Researcher: This site asks a binder to satisfy exposed strand backbone, cover greasy side chains and accommodate charges of both signs, all within a small area. The target is a FeoA-like domain protein from Helicobacter, of a family involved in ferrous iron transport.

Target: MTINSLKDGEYGVIARIDANEKMRERLFSFGLVKSSHIKRVKSSLGGSTILVEIDRSCVALRAEEAESIIIQKG

Starting nanobody: EVQLLESGGGLVQAGDSLRLSCAASGRTSSIGTTGWFRQAPGKEREFVAAILLRLGLSYYADSVKGRFTISRDNAKNTVYLQMNSLKPEDTAIYYCAADEGDPYIMSFRASEYDYWGQGTQVTVSS

Structure prediction before any mutation:
């Protein structure tokens, strides 16, 4: 499942990132790596952007970035 | 260079509301995130709320969620913190902070913020 399968307030653990090298590197720079705990906070109006909490930060992800992040629901 | 000026603090009773303002001047287009931190006497500065200015997306510490609302007025380069249902535990100096970092990343750590105001005192009596 992906972050798009979570409801606001739900969390998961990143299992893998199914993206090309450029997108994977961008996500890694935000701290989005395998085994990271990630929480869905909310989405923008229109749903194009999803705010997620990771470690001591929040990151606003584009919908295609969120689709690339495979999680196990916690 | 960015300068931040907080205002709106004061002395109120439990259950009252206050609205804090953070006016930014200088190179305000470089700011990605504006946040509020607070520090009670003898305690470390703690995260309260922040907003990604470009996206308008906000996040709140659990202790204030549902009572505080952060908002922005980009035309005035000002961020507001509406504080409702105030409790004595909310007593602190409130600091506005700005981060010139990535406009898609919001940090909860005070050390990640580049610019700080001088603070405004909020005191809530029981």
């Amino acid at each position: 499942m992906t972050i798009n399968s979570l409801k606001d307030g739900e969390y998961g653990v990143i299992a893998r990132i199914d993206a090309n090298e450029k997108m994977r590197e961008r996500l890694f720079s935000f701290g989005l790596v395998k085994s990271s705990h990630i929480k869905r906070v909310k989405s923008s109006l229109g749903g194009s952007t999803i705010l997620v909490e990771i470690d001591r930060s929040c990151v606003a992800l584009r919908a295609e970035e969120a689709e690339s992040i495979i999680i196990q629901k916690g | 260079e960015v300068q931040l000026l907080e205002s709106g603090g004061g002395l109120v009773q439990a259950g009252d509301s206050l609205r804090l303002s953070c006016a930014a001047s200088g190179r305000t287009s470089s700011i990605g995130t504006t946040g509020w931190f607070r520090q009670a006497p003898g305690k470390e500065r703690e995260f309260v709320a922040a907003i990604l200015l470009r996206l308008g997306l906000s996040y709140y510490a659990d202790s204030v969620k549902g009572r505080f609302t952060i908002s922005r007025d980009n035309a005035k380069n000002t961020v507001y913190l509406q504080m409702n249902s105030l409790k004595p535990e909310d007593t602190a100096i409130y600091y506005c902070a700005a981060d010139e970092g990535d406009p898609y990343i919001m940090s909860f750590r005070a050390s990640e913020y580049d610019y700080w105001g001088q603070g405004t005192q909020v005191t809530v009596s029981s």

Modeller: Numbering runs sequentially along each chain, with no antibody scheme. Every structure and binding effect here is a computed estimate awaiting experimental confirmation. Each step mutates the baseline, the best nanobody so far.

Researcher: Take serine 58 to proline in CDR2 and isoleucine 105 to glutamate in CDR3. Ser58 hydrogen-bonds to target Lys42, and Ile105 rests on target Phe30. Which way does binding move?

Modeller: Sharply downward, by prediction, and no reliable complex emerges. Proline lacks serine's hydrogen-bond donors, while glutamate would put charge against an aromatic face. Either could be responsible.

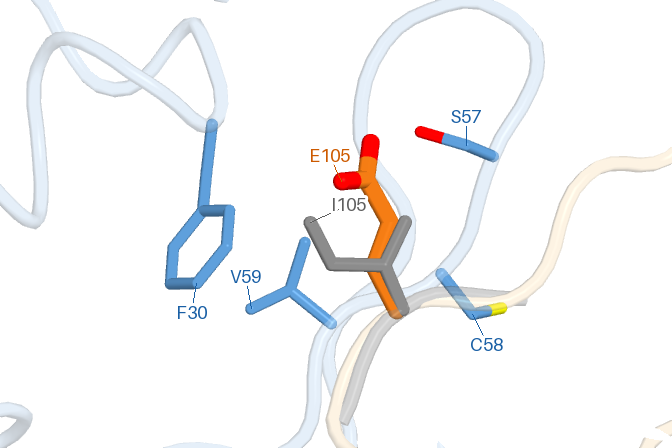
Isoleucine 105 to glutamate near target Phe30 and Val59, with the old side chain gray, the new one orange and target residues blue. These views use one predicted model apiece and draw its polar contacts as dashes; some don't hold up in repeat predictions, and the text doesn't count them.

Researcher: Met106 and Phe108 pair their backbones with target Cys58 and Arg56, and both side chains lie against that stretch. If I introduce methionine 106 to valine and phenylalanine 108 to tyrosine, does binding go down?

Modeller: Yes, predicted binding drops steeply, leaving the placement uncertain. Valine shortens the reach and tyrosine adds a hydroxyl that may not fit, but their effects cannot be separated.

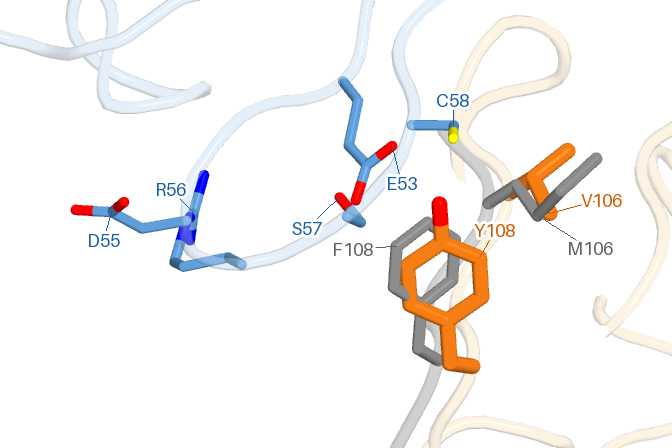
Phenylalanine 108 to tyrosine and methionine 106 to valine beside target Glu53, Arg56 and Cys58.

Researcher: Next is leucine 57 to tyrosine with phenylalanine 108 to glycine. Leu57 touches target Lys42, Ser44 and Leu51, while Phe108 covers target Glu53 and Arg56 through Cys58. Does this variant lose affinity?

Modeller: No, it gains predicted affinity and becomes the baseline. Tyr57 lies against target Ser43, Leu45, Thr49 and Leu51, hydrogen-bonding to Thr49 and the Gly46 backbone. Gly108 keeps the backbone bond to target Arg56. Elsewhere, binder Ser58 releases target Lys42, while binder Asp102 gains a salt bridge to target Arg26 and contact with Phe30. Tyrosine plausibly suits this partly greasy, partly polar loop, and glycine may let CDR3 settle differently.

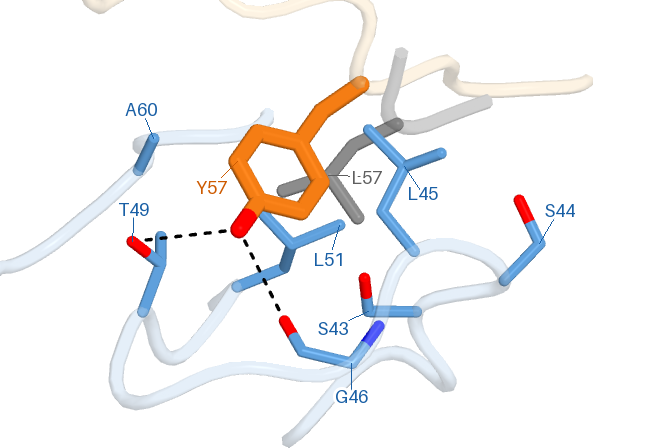
Leucine 57 to tyrosine among target Ser43, Leu45, Gly46, Thr49 and Leu51.

Researcher: Binder Gly56 grazes target Leu45. Binder Tyr59 hydrogen-bonds to target Glu53 and covers Arg56 through Cys58. Tell me plainly whether glycine 56 to leucine with tyrosine 59 to valine helps or harms.

Modeller: It harms predicted binding badly, with no dependable docking. Valine offers neither ring nor hydroxyl, and leucine may crowd the loop.

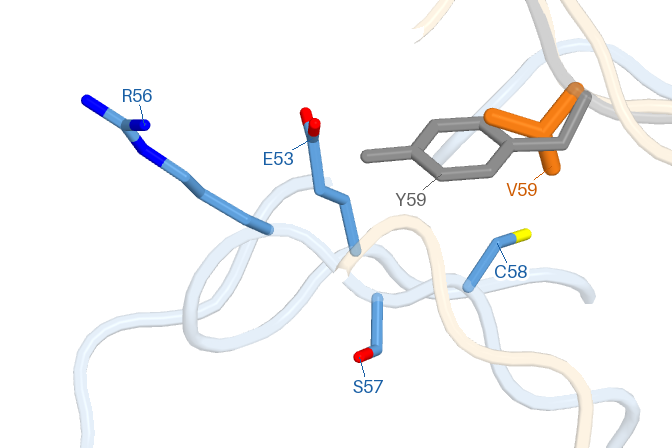
Tyrosine 59 to valine, laid onto the earlier design's pose, near target Glu53, Arg56 and Cys58.

Researcher: The hydroxyls of binder Tyr57 and Tyr59 face the target's Thr49 loop and Glu53, respectively. Were the binder to carry tyrosine 57 to glutamate and tyrosine 59 to phenylalanine, how would it fare?

Modeller: Likely worse than the baseline. Glu57 touches only target Ser44 and Leu51, without tyrosine's hydrogen bonds. Phe59 preserves the ring contacts but cannot bond to target Glu53. Those missing polar links may explain the decline.

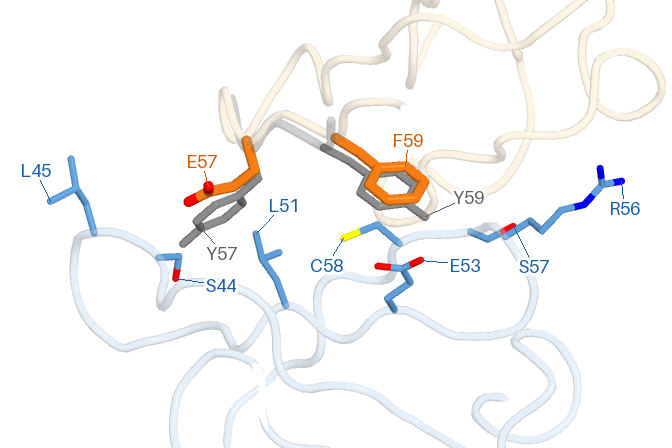
Tyrosine 57 to glutamate and tyrosine 59 to phenylalanine beside target Ser44, Leu51, Glu53 and Cys58.

Researcher: Now tyrosine 59 to threonine, at the contact with target Glu53, plus tyrosine 104 to aspartate, where the backbone pairs with target Ala60. Gain, loss or no change?

Modeller: A large predicted loss, with the binder's position unresolved. Threonine's hydroxyl probably cannot reach as far as tyrosine's, and aspartate may be costly to bury.

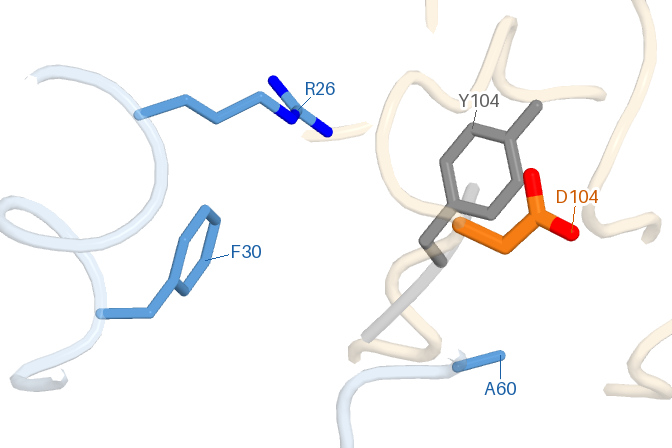
Tyrosine 104 to aspartate near target Arg26, Phe30 and Ala60.

Researcher: Consider tyrosine 104 to glutamine, methionine 106 to isoleucine and glutamate 112 to aspartate. Tyr104 pairs with target Ala60, Met106 pairs with and leans on target Cys58, and Glu112 has no lasting contact. Which direction does binding take?

Modeller: Predicted binding deteriorates greatly. Gln104 keeps its backbone pairing, adds hydrogen bonds to target Arg26, Glu65 and the Ala60 backbone, and touches Phe30. Ile106 retains only its backbone bond, and Asp112 stays clear of the target. These contacts do not explain such a fall.

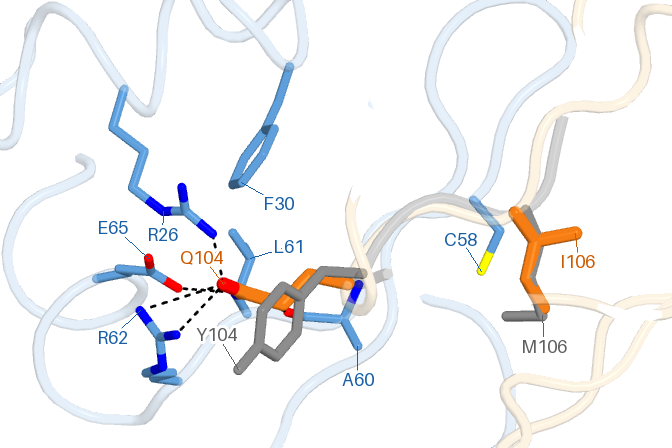
Tyrosine 104 to glutamine and methionine 106 to isoleucine near target Arg26, Phe30, Cys58, Ala60 and Glu65.

Researcher: Binder Gly56 skims target Leu45, Gly108 pairs with target Arg56, and Arg109 forms a salt bridge with target Asp55. With glycine 56 to serine, glycine 108 to aspartate and arginine 109 to glutamate, does binding go down?

Modeller: Yes, it is expected to plunge, and no trustworthy arrangement appears. Two new acids near target Asp55 suggest repulsion in place of attraction, though serine may contribute.

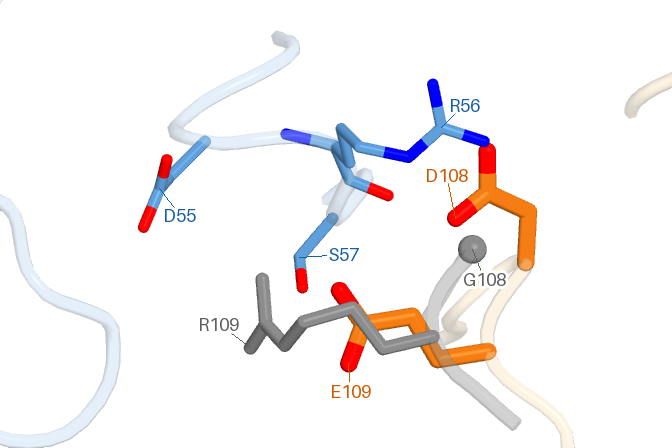
Arginine 109 to glutamate and glycine 108 to aspartate beside target Asp55, Arg56 and Ser57.

Researcher: Try glycine 56 to methionine, near target Leu45, and methionine 106 to leucine, against target Cys58. Is affinity lost?

Modeller: Yes, much of the predicted affinity goes, along with any clear binding geometry. The binder's loop may need glycine's small size or flexibility, or branched leucine may fit poorly.

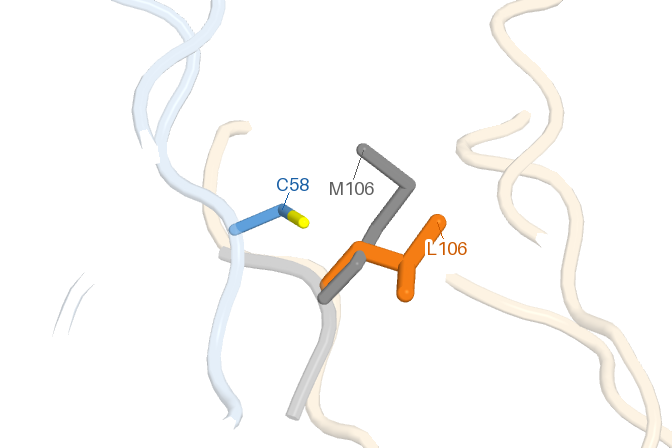
Methionine 106 to leucine beside target Cys58.

Researcher: Binder Ser58 brushes target Ser44 and Leu51, and Tyr59 bonds to target Glu53. Does serine 58 to threonine with tyrosine 59 to glutamine help or harm?

Modeller: It harms severely in the prediction, which finds no convincing complex. Glutamine can hydrogen-bond but probably cannot replace the ring's broad contact. Threonine's share is unknown.

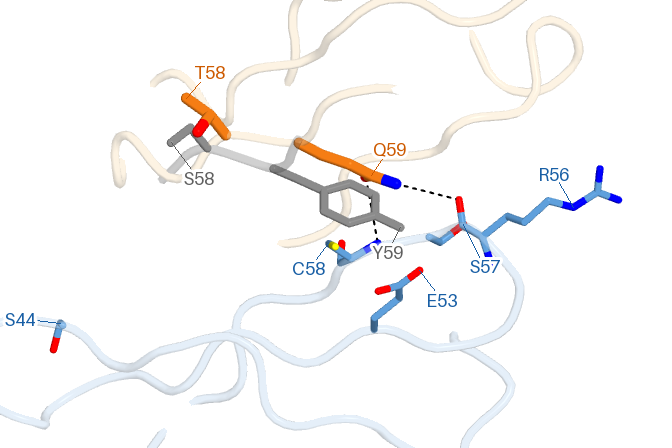
Tyrosine 59 to glutamine and serine 58 to threonine near target Ser44, Glu53 and Cys58.

Researcher: Gly56 still skirts target Leu45, while Tyr104 and Gly108 pair with target Ala60 and Arg56. How would glycine 56 to alanine, tyrosine 104 to phenylalanine and glycine 108 to serine compare with the baseline?

Modeller: Likely far worse. Ala56 makes no persistent contact, Phe104 keeps its pairing, and Ser108 adds hydrogen bonds to target Arg56. Binder Tyr57 gains target Ala60 but releases Gly46. Such modest changes leave the drop unexplained, although replacing glycines could strain the loops.

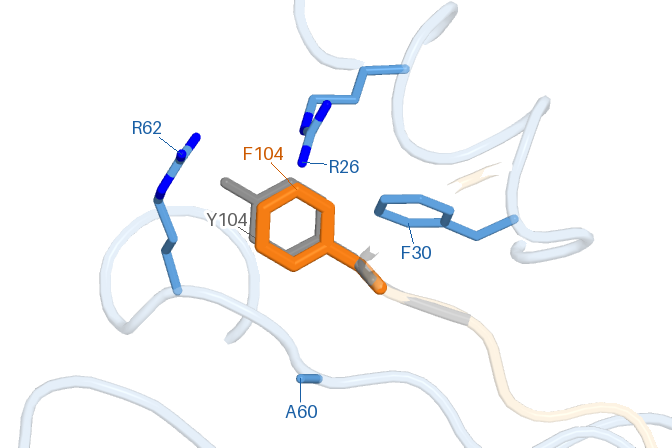
Tyrosine 104 to phenylalanine near target Arg26, Phe30, Ala60 and Arg62.

Researcher: What about tyrosine 59 to glutamine with tyrosine 104 to arginine, at the contacts with target Glu53 and Ala60: gain, loss or no change?

Modeller: A heavy computed loss, without a settled pose. The ring at binder position 59 is gone again, and Arg104 could be repelled by target Arg26 and Arg62.

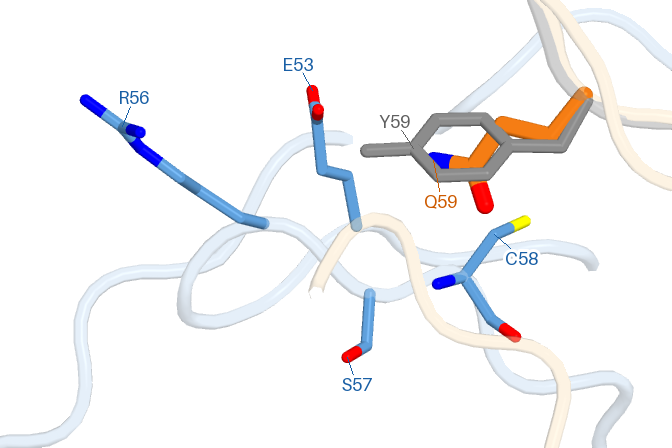
Tyrosine 59 to glutamine, laid onto the earlier design's pose, near target Glu53, Arg56 and Cys58.

Researcher: Binder Tyr57 lies along the target's Leu45 loop, and Arg109 holds target Asp55. Give the direction for tyrosine 57 to serine with arginine 109 to aspartate.

Modeller: Strongly downward in the model, with no credible docking. Serine is probably too short to span the loop, and aspartate would confront another acid.

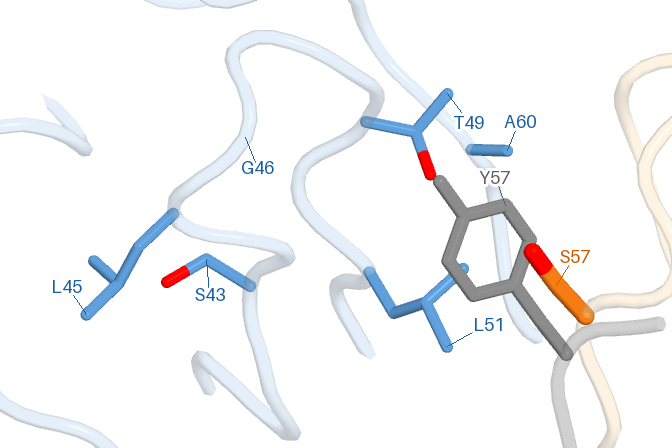
Tyrosine 57 to serine near target Leu45, Gly46, Thr49 and Leu51.

Researcher: Tyr104, Ile105 and Met106 meet target Ala60, Phe30 and Cys58, respectively. If I introduce tyrosine 104 to glutamine, isoleucine 105 to valine and methionine 106 to isoleucine, does binding go down?

Modeller: No, predicted binding goes up, and this becomes the baseline. Gln104 hydrogen-bonds to target Arg26, Glu65 and Ala60 and touches Phe30. Val105 nestles against target Phe30 and Val59, while Ile106 keeps the backbone pairing. Binder Ser58 gains a bond to target Ser44, and Tyr57 loses its bond to Gly46.

Glutamine both donates and accepts hydrogen bonds, which suits neighbours of opposite charge. Yet Gln104 and Ile106 also appear in the much poorer variant with Ile105 and Asp112. The difference lies in having Val105, keeping Glu112, or both.

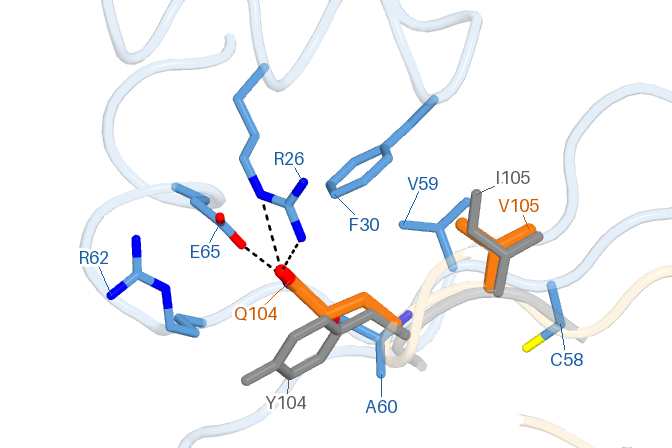
Tyrosine 104 to glutamine and isoleucine 105 to valine among target Arg26, Phe30, Val59, Ala60 and Glu65.

Researcher: Binder Leu52 only brushes target Ala60, and Pro103 has no stable contact. Does leucine 52 to methionine with proline 103 to glutamate lose affinity?

Modeller: Yes, predicted affinity falls a long way. Met52 and binder Tyr57 now press on target Ala60, while Glu103 finds no partner. Binder Tyr57 and Ser58 lose their hydrogen bonds to target Thr49 and Ser44. Methionine may displace CDR2, and removing proline may loosen CDR3.

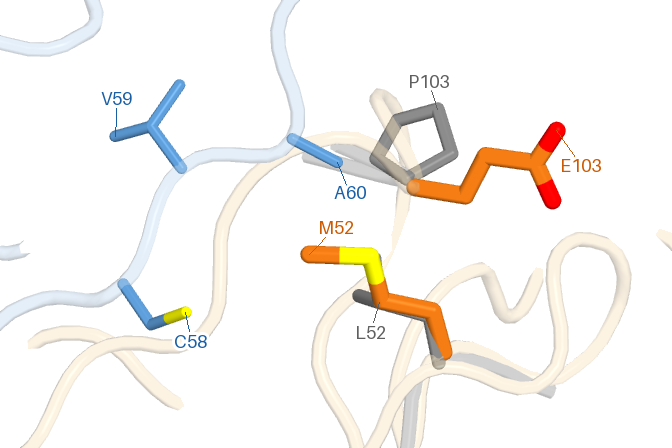
Leucine 52 to methionine and proline 103 to glutamate near target Cys58, Val59 and Ala60.

Researcher: Pair leucine 52 to methionine, at the fringe of target Ala60, with glutamate 112 to aspartate, away from the target. Help or harm?

Modeller: Harm, as modelled, though less severe. Met52 reaches target Cys58 and Ala60, and Asp112 remains unengaged. Binder Ser58 again lets go of target Ser44, and Gln104 loses target Glu65. Both Met52 variants seem to trade hydrogen bonds for packing, though neither isolates methionine.

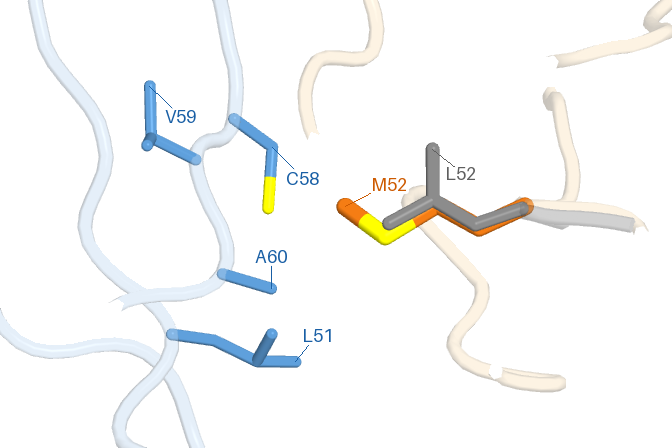
Leucine 52 to methionine near target Leu51, Cys58 and Ala60.

Researcher: Binder Gly56 skims target Ser44 and Leu45, Ile106 pairs with target Cys58, and Ser107 grazes target Arg56 and Ser57. How would glycine 56 to aspartate, isoleucine 106 to tyrosine and serine 107 to glycine fare?

Modeller: Likely far below the baseline, with no well-defined complex. Tyrosine could crowd the paired strands, glycine could slacken them, and aspartate could disturb CDR2.

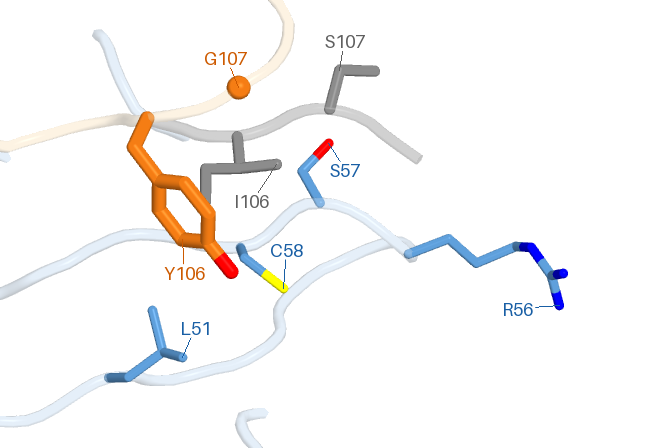
Isoleucine 106 to tyrosine and serine 107 to glycine near target Leu51, Arg56, Ser57 and Cys58.

Researcher: Tyr57 covers target Leu45 and Leu51 and bonds to Thr49, while Ile106 and Gly108 pair with target Cys58 and Arg56. Gain, loss or no change from tyrosine 57 to leucine, isoleucine 106 to methionine and glycine 108 to leucine?

Modeller: A large predicted loss. Leu57 touches only target Ser44 and Thr49, with no hydrogen bond, and binder Ser58 switches from target Ser44 to Lys42. Met106 and Leu108 add packing on target Cys58 and Arg56, apparently without compensating. This largely undoes the earlier pairing of Tyr57 with Gly108.

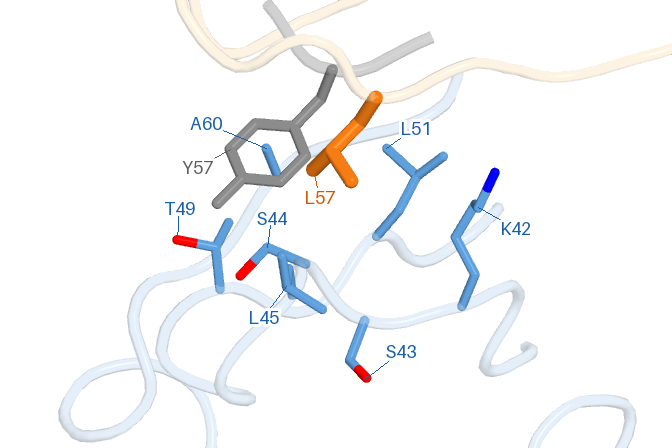
Tyrosine 57 to leucine near target Ser44, Leu45, Thr49 and Leu51.

Researcher: Which design is best overall, and what does this target want?

Modeller: The best carries Tyr57, Gln104, Val105, Ile106 and Gly108. It is predicted to bind far better than the start, with moderate confidence in the interface.

Final nanobody: EVQLLESGGGLVQAGDSLRLSCAASGRTSSIGTTGWFRQAPGKEREFVAAILLRLGYSYYADSVKGRFTISRDNAKNTVYLQMNSLKPEDTAIYYCAADEGDPQVISGRASEYDYWGQGTQVTVSS

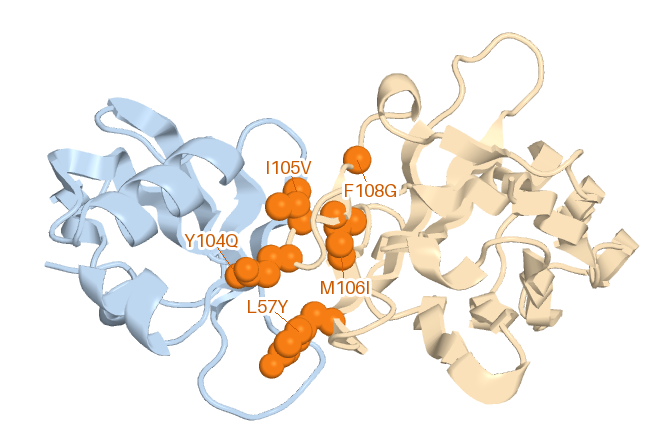
The whole final complex, with the target pale blue, the binder pale orange and side chains that differ from the start as orange spheres.

Modeller: The predictions favor a CDR3 whose backbone at 104, 106 and 108 pairs with target Ala60, Cys58 and Arg56. Along it, they favor an acid at 102 for target Arg26, a neutral amide at 104 between target Arg26 and Glu65, a compact hydrophobe at 105 against target Phe30, isoleucine at 106, glycine at 108, and arginine at 109 for target Asp55. In CDR2, they favor tyrosines at 57 and 59, whose rings cover the surface while their hydroxyls reach target Thr49 and Glu53, with Ser58 bonding to target Ser44.

They disfavor replacing either tyrosine, enlarging binder Gly56 or Gly108, putting charge at 104 or 105, and placing acids near target Asp55. Since mutations always come in groups here, these preferences are inferences, and extra contacts alone do not ensure better predicted binding.